The chemical problem at this site is a mixed surface: acidic and basic side chains sit close together on the target's helices, with hydrophobic groups, a strand edge and a loop nearby. A binder has to accommodate both charges while fitting the nonpolar parts. The target is a protein-tyrosine-phosphatase from Chloroflexota, possibly one domain of it, and the binder is a nanobody.

Target sequence: MIGVLFLCTGNICRSPMAHGIFNHLVREANLQDRIFADSAGIDSYEAGQPTHSGTVSVLKKHGIIFSKRARLLTEQDGANFHYLIGMTHDHIRALERIRLIANNPHAHVALLLDYAPQLGVREVPDPYYTGKFEECYMLVNAGVRGLLAAIRREYGL

Starting nanobody: QVQLVESGGGLVQAGGSLRLSCAASGYTSGIRRMGWFRQAPGKEREGVAAMLTFDGSALYADSVKGRFTISRDKGKNTVYLQMDSLKPEDTATYYCAAVERRSPVRDTVQWGQGTQVTVSS

The predicted pose of the binder on its target:
Amino acid sequence: MIGVLFLCTGNICRSPMAHGIFNHLVREANLQDRIFADSAGIDSYEAGQPTHSGTVSVLKKHGIIFSKRARLLTEQDGANFHYLIGMTHDHIRALERIRLIANNPHAHVALLLDYAPQLGVREVPDPYYTGKFEECYMLVNAGVRGLLAAIRREYGL
Amino acid sequence: QVQLVESGGGLVQAGGSLRLSCAASGYTSGIRRMGWFRQAPGKEREGVAAMLTFDGSALYADSVKGRFTISRDKGKNTVYLQMDSLKPEDTATYYCAAVERRSPVRDTVQWGQGTQVTVSS
């Protein structure tokens, strides 16, 4: 199975949003037995917290029911996933560190918005601080769609 | 397409220092990170240090943090590993590694042939 991990700082806004959208698209494509996703955060303060209500609400507005409990990124995540996807360059540095430790030659680290270059924005702003959950959704959705399309092309799915 | 040549290994007493170099040649524009791994006899290969191309950040395994420093030349095709305060447990074959971008969803790793570092007590 192909594994995708989405990382943001808290695992309550951006990465659960990406996770929920990705799961929805995989199900629509009937690929749930070929591709799976998870999400994690860097900040121990948020571990165990539910998905932020702003993320839950914007996903629901777009027909997606999703929530989870936040968890920390682990070194085992570097071994367990083919794709390690961050929202900002700080997240990329964290993912590259666990890739180094895990010595996983199959891991691929990238920014989510590398898969939506037409947007002209490289990082996803944190809606926890901006309050702009719909704008965050539009960026994250575009990136997730581009990522899934690129994965499907690579594996002939 | 990328060829990696390590140098700088050798025998040193505990507490001493060595500097490893890795020169990359061939088609180097796709390199996303360069770094060092090591393997002691009977152990799994482990990551030691890496340098990210996009911002020059250095990353370290916990076992070497504060003792080892990765750096690169201004041409960015050679990385160095300065190894200070060496311990017998640092004894290993050290491999240079470069991660190349092959597609938006595929990276590959190129490995050097390795250089031996031996730290005597």

All structures and binding effects here are computed predictions, not experimental results. Numbering runs sequentially along each chain and follows no antibody scheme. Replacements are always in the binder, and each variant is built on and compared with the current lead, initially the starting nanobody.

The first variant is R33K/F54V. In CDR1, Arg33 forms a salt bridge with target Glu96 but lies near the like-charged target Arg99. In CDR2, Phe54 rests on target His89 and Ile92. The predicted effect on the binder's hold is a large loosening, and no reliable binding pose emerges. Lysine keeps the positive charge with less hydrogen-bonding capacity, while valine gives up the ring, so either could be responsible.

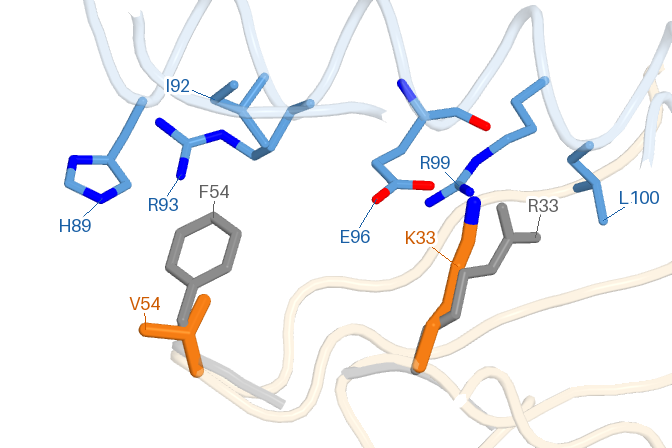
R33K/F54V laid onto the earlier design's pose near target His89, Ile92, Glu96 and Arg99, with old side chains gray, new ones orange and target residues blue. Each close-up shows one of several predicted models, with close polar atoms joined by dashes; the text counts only contacts that most of the models share.

Next is L59D/V105D. Leu59 in CDR2 lies against target Glu96 and Arg97. Val105 in CDR3 nestles among target Tyr83, Tyr115, Ala150 and Glu154, with a backbone hydrogen bond to Tyr83. This variant is predicted to bind far more loosely and cannot be placed with confidence. Both replacements put a carboxylate where a nonpolar group sat beside a target glutamate, which probably costs both desolvation and repulsion.

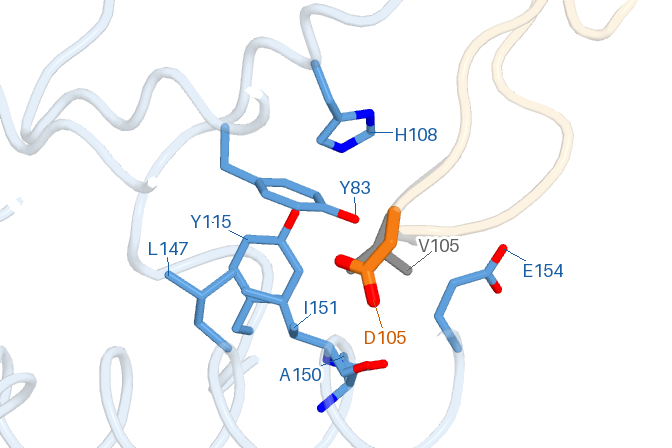
V105D overlaid on the earlier design's pose, with target Tyr83, Tyr115, Ala150 and Glu154.

R106Y/D107E changes adjacent CDR3 charges. Arg106 pairs with target Glu154, while Asp107 pairs with target Arg99 and hydrogen-bonds to target His108. If we introduce these replacements, we can expect much looser binding. The pose becomes uncertain. Tyrosine cannot make the salt bridge, and glutamate's extra methylene may misplace the carboxylate.

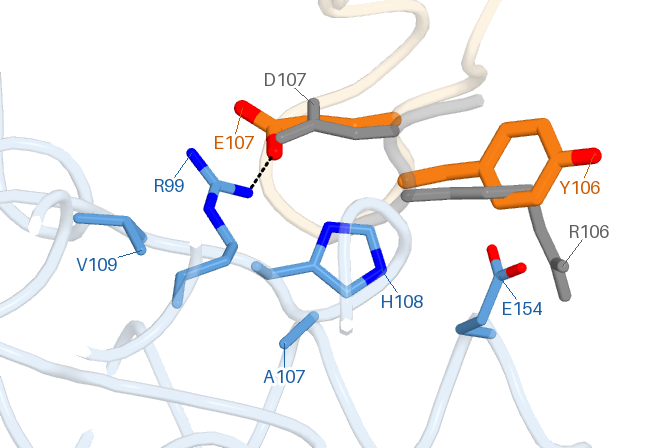
R106Y/D107E with target Arg99, His108 and Glu154.

R33E/S57Y reverses the charge of Arg33, which sits by target Glu96 and Arg99, and enlarges CDR2 Ser57, which only grazes target Arg93. The modelled hold is much tighter, and this becomes the current lead.

Glu33 now forms a salt bridge with target Arg99, although it is close to the like-charged Glu96. Its binder neighbour Arg32 takes over the pairing with Glu96, and Tyr57 lies against target Arg93. Further away, binder Val109 gains contact with target His106, and binder Trp111 with target Pro105. A plausible explanation is that Arg32 and Glu33 together complement both target charges, though this variant cannot separate that from the tyrosine's contribution.

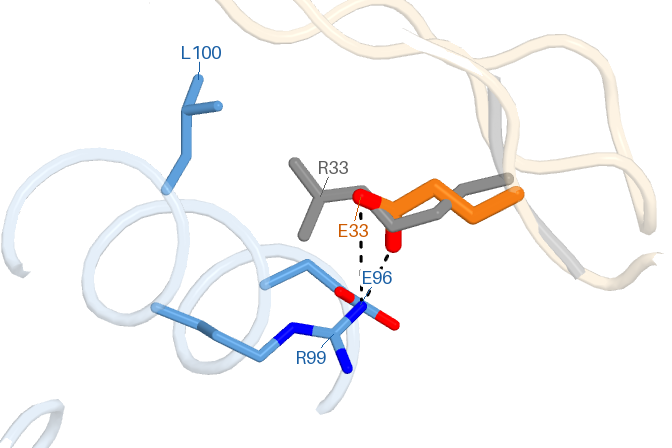
R33E with target Glu96, Arg99 and Leu100.

L52F/F54W enlarges two CDR2 residues. In the current lead, Leu52 touches target Glu96 and Phe54 touches target His89. Binding is predicted to be far weaker, with no dependable pose. There may be too little room against this helix for both larger side chains.

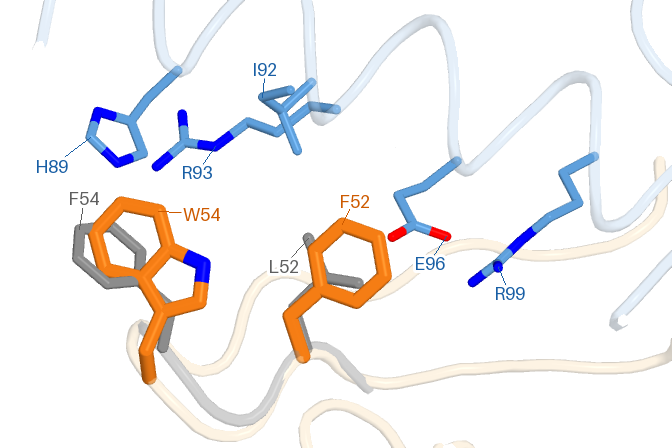
L52F/F54W superimposed on the earlier design's pose, with target His89, Ile92, Arg93 and Glu96.

E33Q/D55W replaces two acids: Glu33, paired with target Arg99, and Asp55 in CDR2, paired with target Arg93. With these replacements we can expect a much looser complex, and the model settles on no clear arrangement. Neither new side chain can form a salt bridge, which likely matters against such an arginine-rich helix.

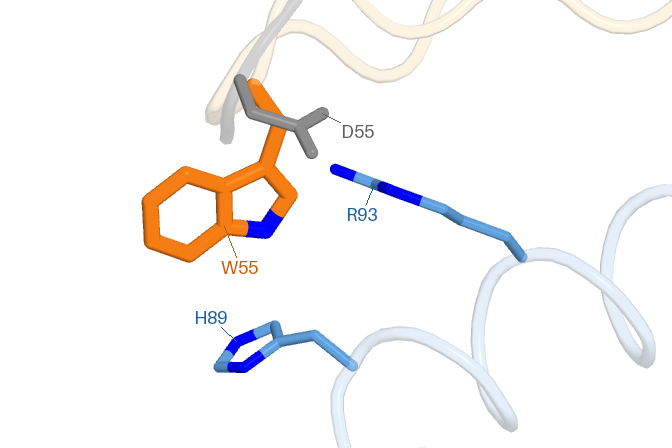
D55W placed on the earlier design's pose, with target His89 and Arg93.

In L52N/P104G, the outgoing Leu52 contacts target Glu96. Pro104 in CDR3 leans on target Tyr115 and makes backbone hydrogen bonds to it and to target His108. The computed hold is far looser, and the binder's placement is unresolved. Asparagine gives up nonpolar surface, and glycine may free a loop that proline held in shape.

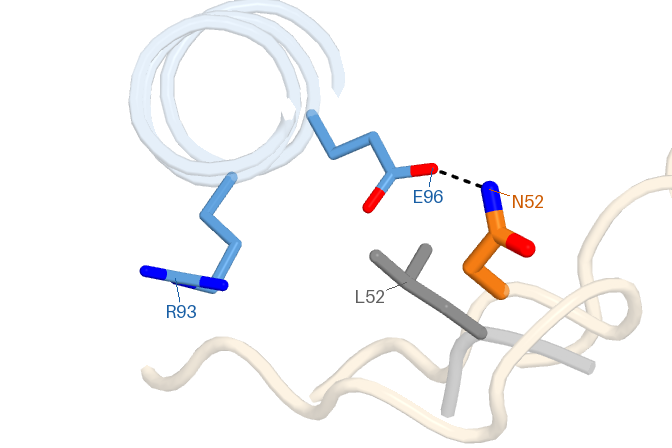
L52N with target Arg93 and Glu96.

R101N/D107Q alters two CDR3 residues that both lie against target His108. Arg101 also hydrogen-bonds to the backbone of target Val109, and Asp107 to His108. This variant is predicted to bind much more loosely, without a trustworthy pose. Asparagine is probably too short to reach the strand as arginine does, while glutamine changes both length and charge at 107.

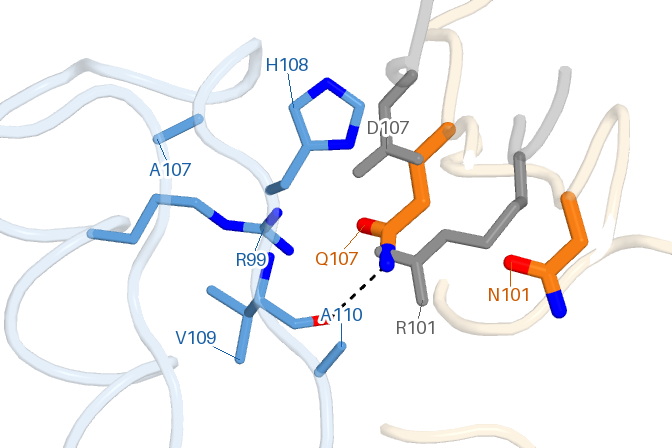
R101N/D107Q with target Arg99, His108 and Val109.

L52A/R101S shortens Leu52, which meets target Glu96, and Arg101, which reaches target His108 and Val109. If we make both replacements, the prediction is far weaker binding. No convincing complex forms, perhaps because contact is trimmed from the helix and the strand at once.

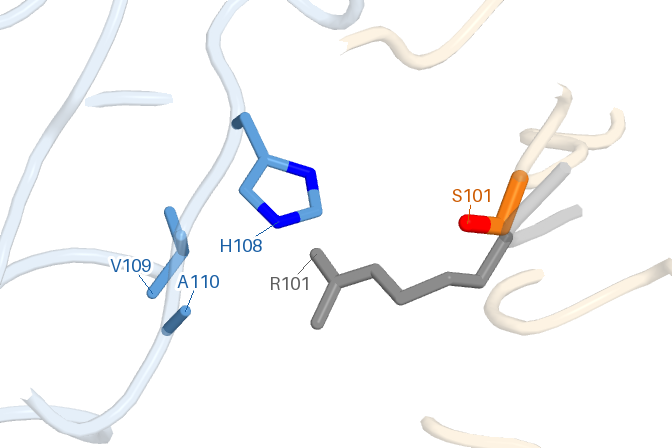
R101S with target His108, Val109 and Ala110.

V105Y/V109F puts rings in place of two CDR3 valines. Binder Val105 sits among target Tyr83, Tyr115, Ala150, Ile151 and Glu154, and binder Val109 touches target Pro105 and His106. The predicted hold loosens greatly.

Tyr105 keeps only Tyr115 and Ala150, losing the backbone bond to Tyr83. Phe109 keeps Pro105 and trades His106 for target Arg99. Binder Pro104, Arg106 and Trp111 also lose packing. New contacts, including binder Arg101 with target Asp114 and binder Phe37 with target Leu100, do not make up for this. The added bulk seems to push CDR3 out of its fit.

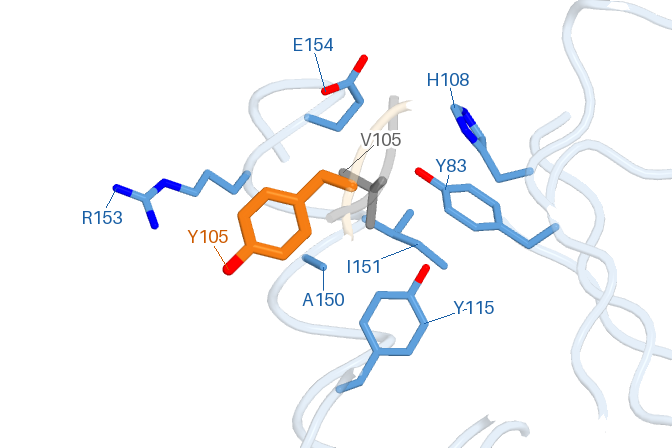
V105Y with target Tyr83, Tyr115, Ala150, Ile151 and Glu154.

G30S/Y57S changes CDR1 Gly30, which has no persistent target contact, and returns Tyr57, lying on target Arg93, to serine. This variant is predicted to bind more tightly and becomes the current lead, carrying Glu33 forward with Ser30.

Ser30 makes no lasting contact either, Ser57 only brushes Arg93, and binder Phe54 regains target Ile92. These contacts do not clearly explain the gain, and neither replacement can take the credit alone. The tyrosine is evidently dispensable here, which points toward Glu33 as the useful part of R33E/S57Y.

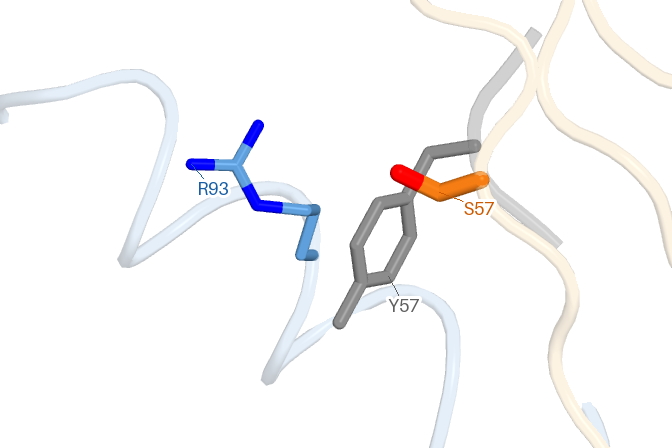
Y57S with target Arg93.

F54Y/V109S adds a hydroxyl to Phe54, which covers target His89 and Ile92, and makes a polar residue of binder Val109, which meets target Pro105 and His106. Introducing them gives much looser predicted binding.

Tyr54 keeps both partners, but Ser109 hardly reaches Pro105 and loses His106. In the binder framework, Phe37 shifts from target Pro105 to Asn103, and Gly47 loses its backbone bond to Asn103. Binder Leu52 also leaves target Arg93. Weaker packing on the target loop is a likely cause, though the tyrosine may contribute.

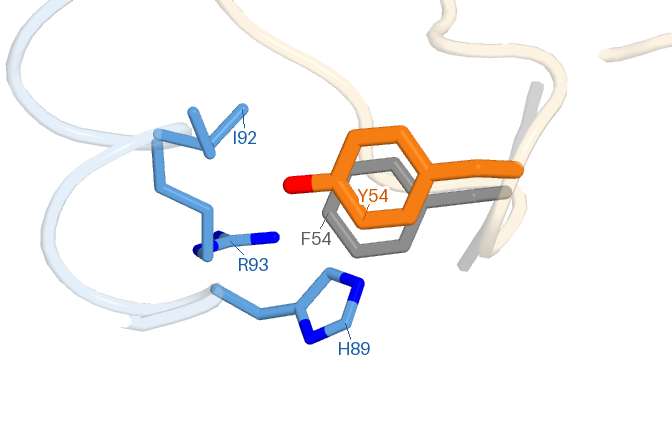
F54Y with target His89, Ile92 and Arg93.

F54G/D107S removes the ring from target His89 and Ile92 and shortens Asp107, which pairs with target Arg99 and bonds to His108. The modelled hold is much looser, and no firm pose is found. Giving up a packing group and a salt bridge together may leave too little to orient the binder.

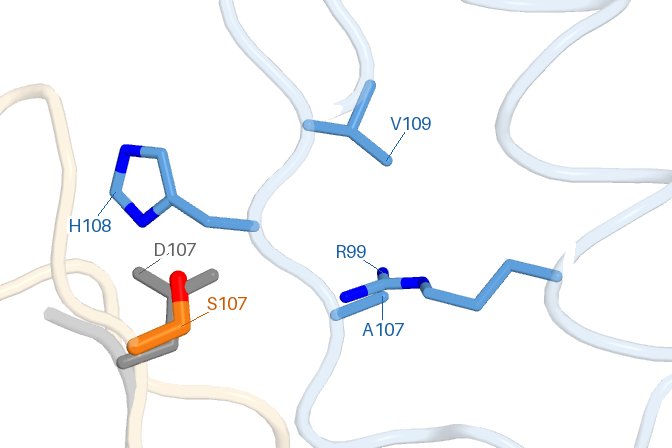
D107S mapped onto the earlier design's pose, with target Arg99 and His108.

E33W/D107S replaces both acids that pair with target Arg99. Glu33 also lies near target Glu96, and Asp107 contacts target His108. This variant is predicted to bind more loosely, by a clear but not large margin.

Trp33 hydrogen-bonds to Glu96 and Ser107 keeps a bond to His108, but both salt bridges to Arg99 disappear, which probably explains the decline. Binder Gly47 loses its bond to target Asn103, while binder Phe37, Arg101 and Val105 pick up target Asn103, Asp114 and Ile151, respectively. Because a pose survives with Ser107 here, the missing Phe54 ring looks important to the previous result.

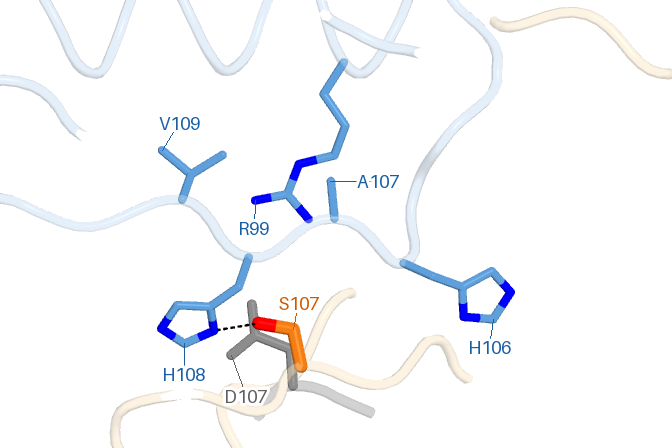
D107S with target Arg99, His106 and His108.

F54I/S103I places isoleucine at Phe54, which lies on target His89 and Ile92, and at CDR3 Ser103, which skims target His108 and Glu154. With these we can expect far looser binding, again with no credible pose. A branched side chain may be a poor substitute for the flat ring, and Ile103 could crowd the loop.

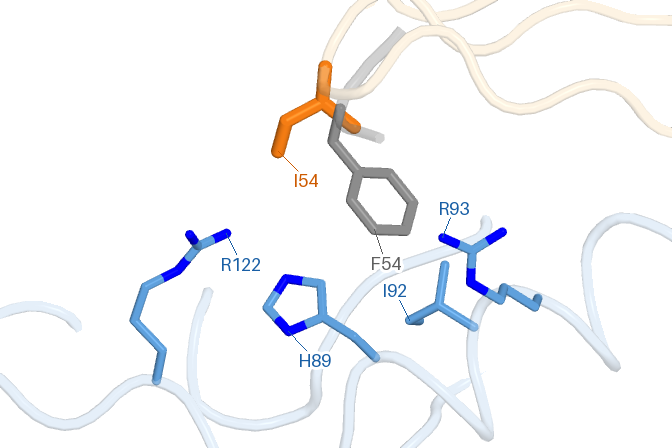
F54I with target His89, Ile92 and Arg93.

The best design overall is the starting nanobody with G30S/R33E. It is predicted to bind much more tightly than the start, and its interface is modelled with confidence.

Final sequence: QVQLVESGGGLVQAGGSLRLSCAASGYTSSIREMGWFRQAPGKEREGVAAMLTFDGSALYADSVKGRFTISRDKGKNTVYLQMDSLKPEDTATYYCAAVERRSPVRDTVQWGQGTQVTVSS

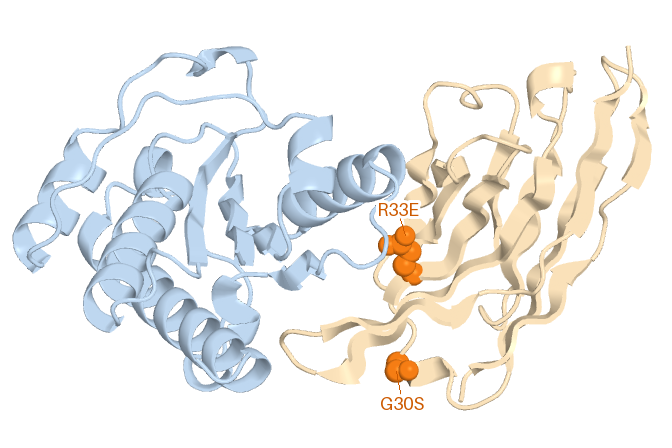
The whole final complex, target pale blue and binder pale orange, with the G30S/R33E side chains as orange spheres.

Along the target's charged helix, the predictions favor binder acids facing the arginines: Glu33 and Asp107 for Arg99, Asp55 for Arg93, and framework Asp62 for Arg97. They also favor moderate nonpolar groups alongside, with Leu52 and Leu59 by target Glu96 and Phe54 over target His89 and Ile92. Position 57 can stay small.

In CDR3, they favor a long Arg101 reaching the target strand, Pro104 making backbone bonds to target His108 and Tyr115, a compact Val105 between target Tyr83, Tyr115 and Ala150, and Arg106 opposite target Glu154. Binder Val109, Phe37 and Trp111 supply nonpolar cover for target Pro105.

The predictions argue against stripping acids from around target Arg99, putting charge into the nonpolar contacts, enlarging the CDR3 valines, and replacing Leu52 or Phe54. Since every variant pairs two replacements, these preferences are inferences from the overall pattern.